# Side-chain swaps in an antibody against a DUF4177 protein

The target was a DUF4177 domain-containing protein from Actinomycetes.

Target sequence: MGFMNDAKANVAADAARKAREKGQRVLVYKFIEANQSSKSTAPMQGMAEQIEAVEAHGWRLDQMAAAEGKTFTGERVALVCIFRAV

Starting antibody Fv, with each chain numbered sequentially: VH: QVQLVQSGAEVKKPGASVKVSCKASGYTFTGHNMHWVRQAPGQGLEWIGYIVPHIDRAYYNQKFKNRVTMTRDTSTSTAYMELSRLRSEDTAVYYCAREDFSVDLYLLEFDIWGQGTTLTVSS VL: DIQMTQSPSSLSASVGDRVTITCKASQSLLSDLNDNLNWYQQKPGKAPKLLIYAASKLASGVPSRFSGSGSGTDFTLTISPVQAEDFATYYCQQLLKPPSTFGAGTKLELK

Every structure and outcome here was computed, and none was measured.

## 1. Light L33G

The first swap removed the side chain of light Leu33 in CDR-L1, which rested against target Phe72 and Thr73. The change was predicted to be neutral for binding.

Glycine only grazed Thr73. Since the packing could be lost at no evident cost, the leucine probably contributed little. The starting design remained the parent, the design on which the next variant was built.

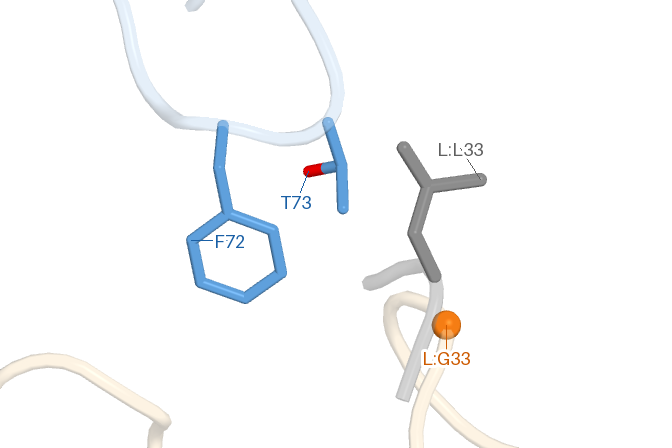
Light L33G beside target Phe72 and Thr73, with the old side chain in gray, the new residue in orange and target residues in blue. These views use one predicted model apiece and draw its polar contacts as dashes; the text follows the consensus of the predictions, so the two can differ.

## 2. Heavy N33F

Heavy Asn33 in CDR-H1 hydrogen-bonded to Asn10, a helical residue of the target. With phenylalanine in its place, the complex was expected to form less readily.

The variant could not be placed reliably on the target, so its contacts were unknown. Phenylalanine cannot reproduce an amide's hydrogen bond, and its ring may have been too bulky for the site. The parent kept Asn33.

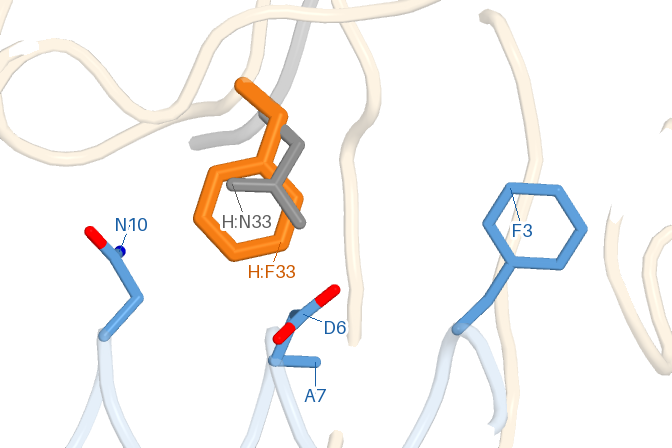
Heavy N33F with target Phe3, Asp6, Ala7 and Asn10.

## 3. Heavy V52T

Heavy Val52 in CDR-H2, which lay against target Asp6, was swapped for threonine, a polar residue of similar shape. This variant's predicted binding was on par with the parent's.

Thr52 made only glancing contact with target Asp6 and Asn10, while heavy Arg57 gained a salt bridge to Asp6. The looser packing and the new charge pair may have offset each other, or neither may have mattered much. The swap was not carried forward.

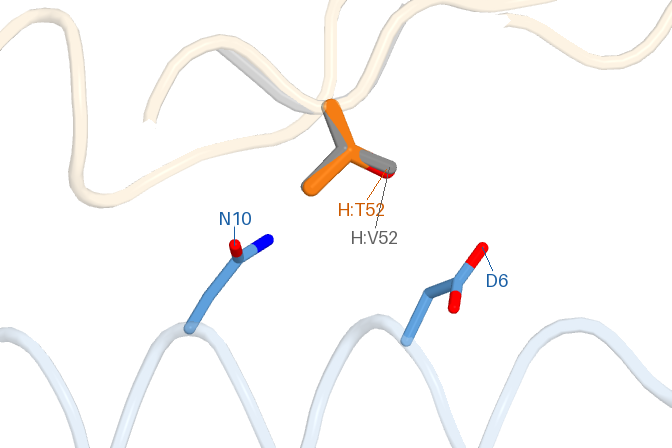
Heavy V52T with target Asp6 and Asn10.

## 4. Heavy T30S

Heavy Thr30 in CDR-H1 just brushed target Asn10 and Arg17. Changing it to serine made no clear difference to computed binding.

Ser30 brushed the same residues. Serine keeps threonine's hydroxyl and lacks its methyl group, which apparently did little at this edge of the interface. The parent stayed as it was.

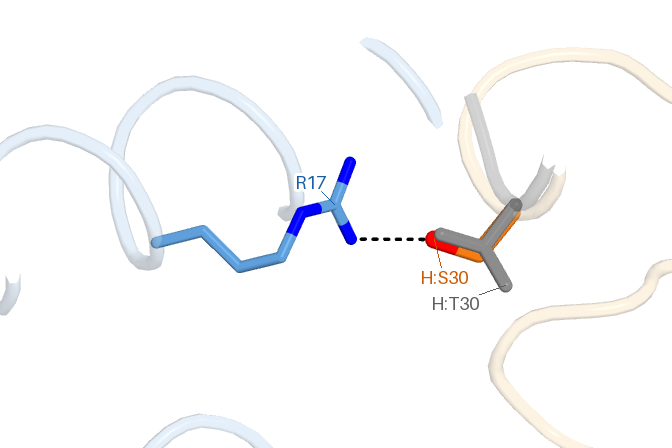
Heavy T30S with target Arg17.

## 5. Heavy N33Y/H35I

This variant combined two CDR-H1 swaps. Tyrosine replaced heavy Asn33, the hydrogen-bond partner of target Asn10, and isoleucine replaced heavy His35, which sat against target Phe3. With both, the complex was predicted to form less readily.

No dependable bound structure emerged. The result echoed N33F and fitted the idea that a large ring suits position 33 poorly, but losing the histidine beside Phe3 could also have contributed. Neither swap was kept.

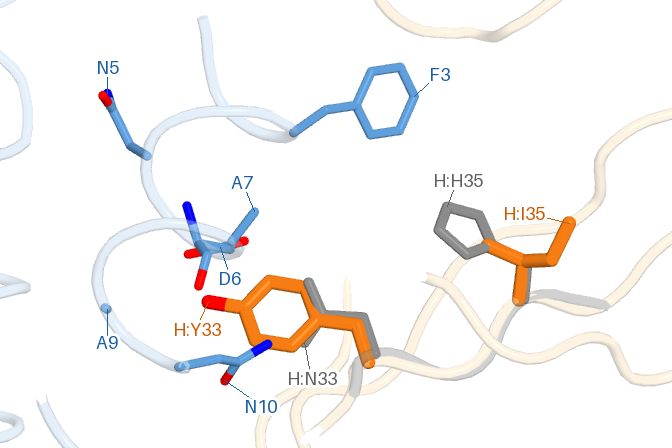
Heavy N33Y/H35I laid onto the parent's pose, with target Phe3, Asn5, Asp6, Ala7, Ala9 and Asn10.

## 6. Heavy L108K

Heavy Leu108 in CDR-H3 nestled against target Phe3 and Met4, both hydrophobic. The lysine variant's modelled binding was weaker than the parent's.

Its position on the target was uncertain, so the explanation rests on the parent's structure. Lysine would bring a charge among nonpolar side chains, and taking a charge out of water is costly without a partner to balance it. Leu108 stayed.

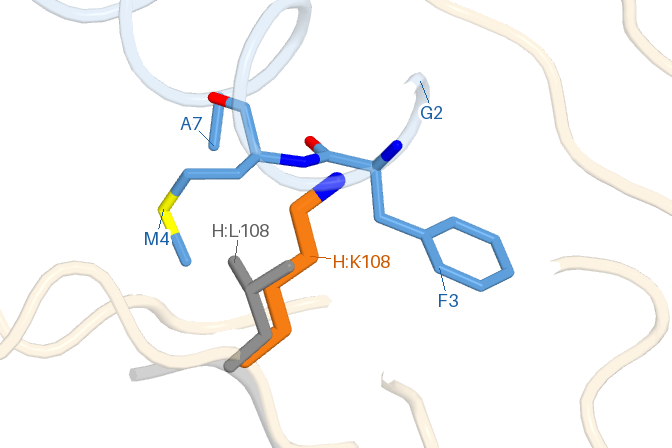
Heavy L108K superimposed on the parent's pose, with target Gly2, Phe3, Met4 and Ala7.

## 7. Heavy G31S/light L33R

Heavy Gly31 in CDR-H1, which scarcely reached target Asn10, became serine. At the same time, light Leu33, against target Phe72 and Thr73, became arginine. The paired change was predicted to help binding.

Heavy Ser31 formed a hydrogen bond to target Asp14, and light Arg33 kept the contact with Phe72. Elsewhere, heavy His54 stopped packing against target Asn10. A small hydroxyl is a good partner for a carboxylate on a helix surface, so the new bond was a plausible source of the gain. Neither swap was tried alone, however, and the credit could not be assigned. Both passed into the new parent.

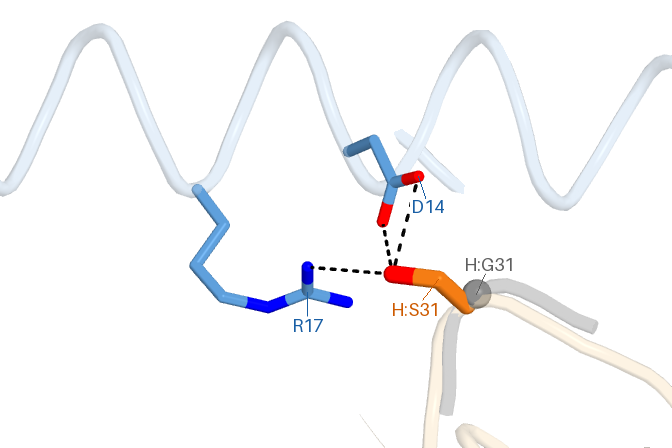
Heavy G31S with target Asp14 and Arg17.

## 8. Heavy V52R

Heavy Val52, still resting on target Asp6, was this time swapped for arginine. The complex was expected to form about as readily as before.

Arg52 lay along Asp6, made a salt bridge with it and hydrogen-bonded to target Asn10. Heavy Tyr59 also gained contact with Asp6, as did light Arg33 with target Thr73. However, heavy His54 lost its packing against target Ala53, and light Asp32 lost a hydrogen bond to Thr73.

Those losses, with the cost of desolvating and ordering a long charged side chain, may have cancelled the gains. An attractive new salt bridge need not improve a design. The parent kept valine.

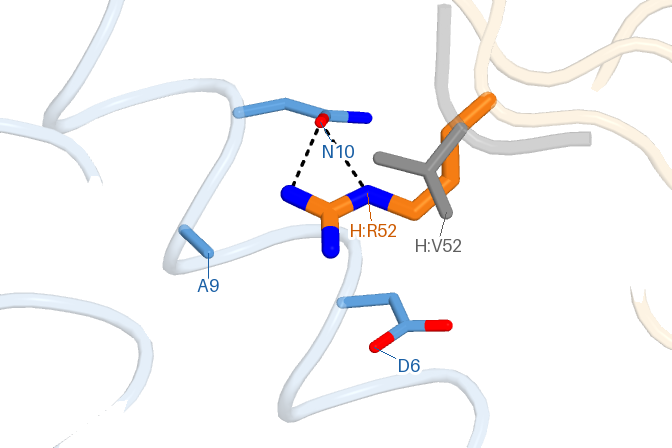
Heavy V52R with target Asp6, Ala9 and Asn10.

## 9. Heavy L108V

Heavy Leu108, the neighbor of target Phe3 and Met4, was shortened to valine. This variant's predicted binding was far weaker than the parent's.

The model gave no trustworthy arrangement for the complex. Valine is hydrophobic, but it is shorter than leucine and branches closer to the backbone, so it may have failed to fill the same space. Together with L108K, this suggested that the site needed leucine's reach and shape as well as its nonpolar character. The swap was dropped.

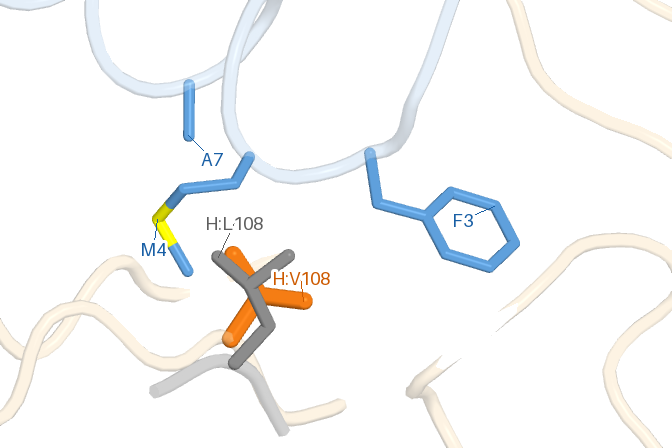
Heavy L108V laid onto the parent's pose, with target Phe3, Met4 and Ala7.

## 10. Light S31Y

Light Ser31 in CDR-L1 had no lasting contact with the target. Changing it to tyrosine improved computed binding.

Tyr31 reached target Met4 in the helix and Ala34 in a loop. Its ring probably covered nonpolar surface that serine was too short to touch. Elsewhere, heavy Val103 settled against target Val11, and light Arg33 came close to target Arg76. Any repulsion between those positive charges was apparently outweighed. This variant became the parent.

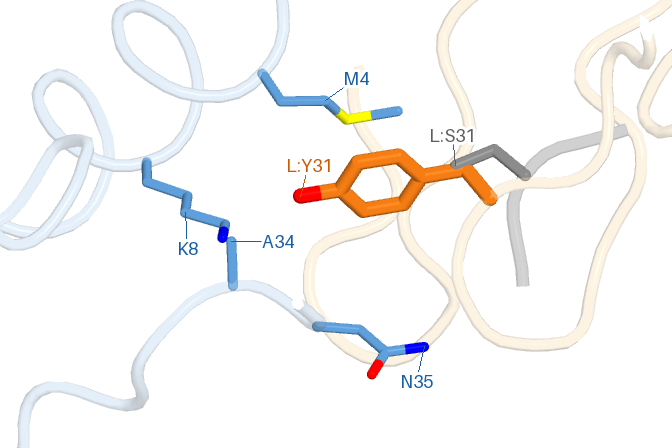
Light S31Y with target Met4, Lys8, Ala34 and Asn35.

## 11. Heavy T30E/F101V

Glutamate replaced heavy Thr30, on the fringe of target Asn10 and Arg17. Valine replaced heavy Phe101 in CDR-H3, whose ring spanned target Met4, Ala7, Lys8 and Val11. With these swaps, the complex was predicted to form less readily.

Glu30 still only skimmed its neighbors and made no salt bridge to Arg17. Val101 retained only the contact with Ala7. Lost packing along the helix face seemed the likelier cause, although a cost from the glutamate could not be excluded. The parent was unchanged.

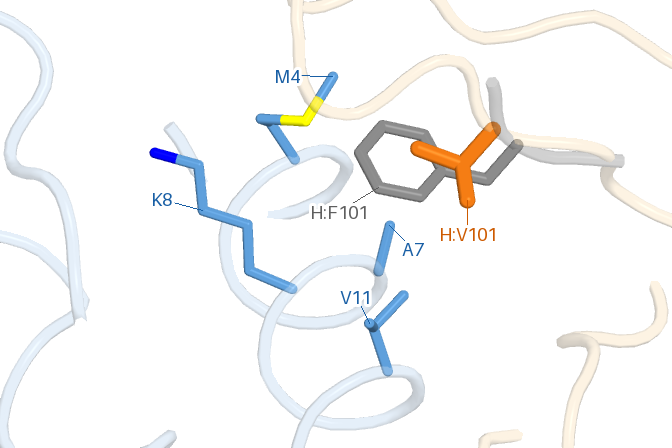
Heavy F101V with target Met4, Ala7, Lys8 and Val11.

## 12. Heavy H35G

Heavy His35, whose ring met target Phe3, was reduced to glycine. Modelled binding for this variant was far weaker than for the parent.

Gly35 made no stable contact with the target, and the hydrogen bond from heavy Ser31 to target Asp14 also disappeared. Removing the ring probably opened a gap beside Phe3, and glycine's flexibility may have unsettled the rest of CDR-H1. His35 was retained.

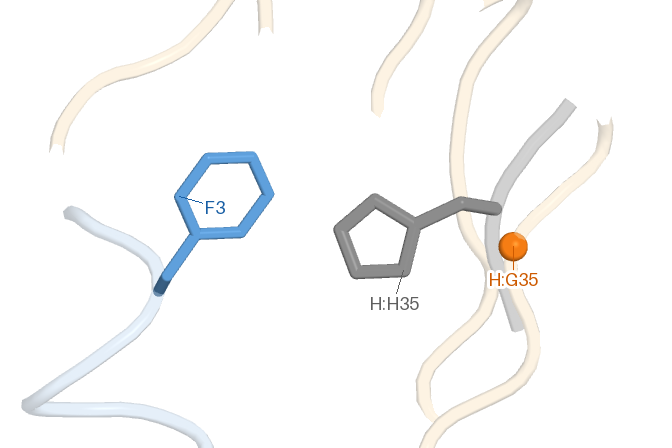
Heavy H35G with target Phe3.

## 13. Heavy H54R

Heavy His54 in CDR-H2 hydrogen-bonded to target Asn10 and touched target Ala13, Ala53 and His57. The change to arginine was predicted to help binding.

Arg54 preserved the bond to Asn10 and the contact with Ala13, gave up Ala53 and His57, and picked up target Ala9. Its long, flexible side chain may have fitted more comfortably along the helix, though the contacts alone did not clearly explain the gain. The swap was carried into the new parent.

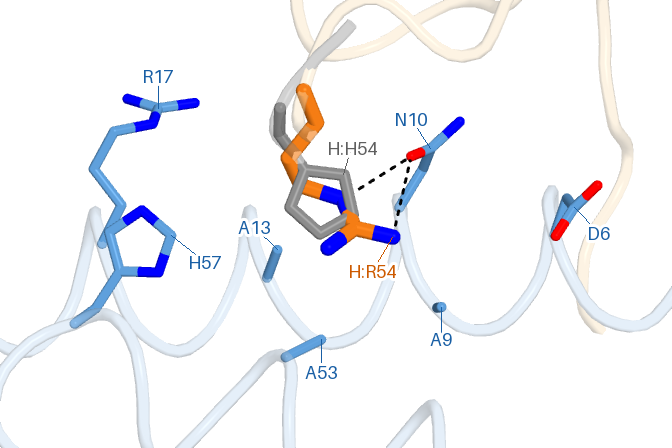
Heavy H54R with target Asp6, Ala9, Asn10, Ala13, Arg17, Ala53 and His57.

## 14. Heavy L107T

Heavy Leu107 in CDR-H3 made no consistent contact with the target. With threonine there, the complex was expected to form about as readily as the parent's.

Thr107 lightly touched target Met4, while heavy Tyr106 lost its packing against that residue. Position 107 seemed peripheral, even though it lay between interface residues. The parent kept leucine.

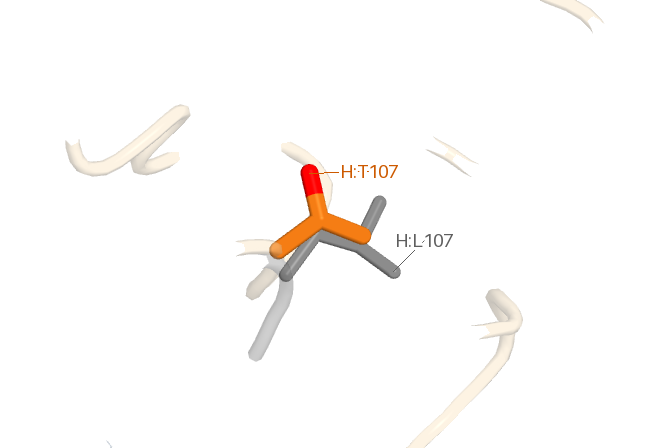
Heavy L107T, with no target residue near enough to be drawn.

## 15. Heavy S31H/Y50I

Histidine replaced heavy Ser31, the hydrogen-bond partner of target Asp14. Isoleucine replaced heavy Tyr50 in CDR-H2, which pressed against target Phe3 and Asp6 and hydrogen-bonded to the latter. This variant's predicted binding was far weaker than the parent's.

Its bound structure was too uncertain to interpret. Isoleucine lacks both the ring and the hydroxyl of tyrosine, and histidine may not have fitted where serine did. Either swap, or both, could have been responsible, and neither was kept.

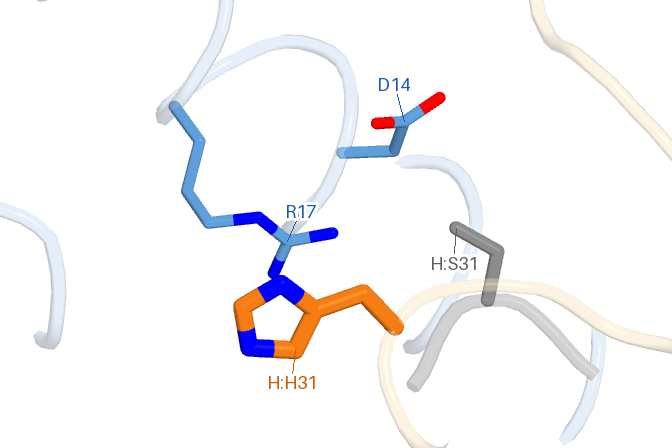
Heavy S31H with target Asp14 and Arg17.

## The final design

The best design overall was variant 13, which carried heavy G31S/H54R and light S31Y/L33R. Its predicted binding was far better than that of the starting design, and its interface was modelled with confidence.

Final sequence: VH: QVQLVQSGAEVKKPGASVKVSCKASGYTFTSHNMHWVRQAPGQGLEWIGYIVPRIDRAYYNQKFKNRVTMTRDTSTSTAYMELSRLRSEDTAVYYCAREDFSVDLYLLEFDIWGQGTTLTVSS VL: DIQMTQSPSSLSASVGDRVTITCKASQSLLYDRNDNLNWYQQKPGKAPKLLIYAASKLASGVPSRFSGSGSGTDFTLTISPVQAEDFATYYCQQLLKPPSTFGAGTKLELK

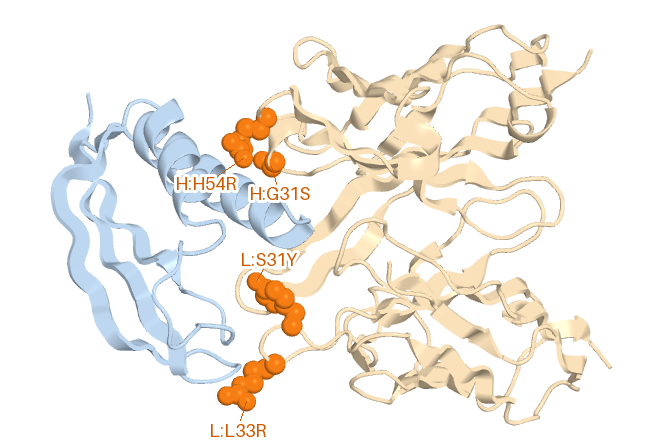
The whole final complex, with the target in pale blue, the binder in pale orange and the side chains that differ from the start as orange spheres.

## What this target wants from a binder

The predictions favored a snug, largely nonpolar enclosure for target Phe3, formed by heavy His35, Trp47, Tyr50 and Leu108 with light Leu95, Pro98 and Ser100. They also favored aromatic cover around target Met4. Heavy Phe101 and Tyr106 lay along the helix there, and light Tyr31 bridged to target Ala34.

The polar side of the helix appeared to want well-placed hydrogen-bond partners: heavy Tyr50 for target Asp6, heavy Asn33 and Arg54 for target Asn10, and heavy Ser31 for target Asp14. Light Asp32 supplied a negative charge for target Arg76. Of the retained swaps, light S31Y and heavy H54R each improved predicted binding alone, whereas heavy G31S and light L33R were supported only as a pair.

There was some latitude at heavy positions 30, 52 and 107 and at light position 33, where the single swaps tried left predicted binding about the same. The predictions argued most strongly against shortening heavy Leu108 or removing the side chain of heavy His35. They also disfavored a positive charge at heavy position 108 and a bulky ring at heavy position 33. On the less certain evidence of paired swaps, they favored keeping the rings of heavy Tyr50 and Phe101 over smaller aliphatic side chains.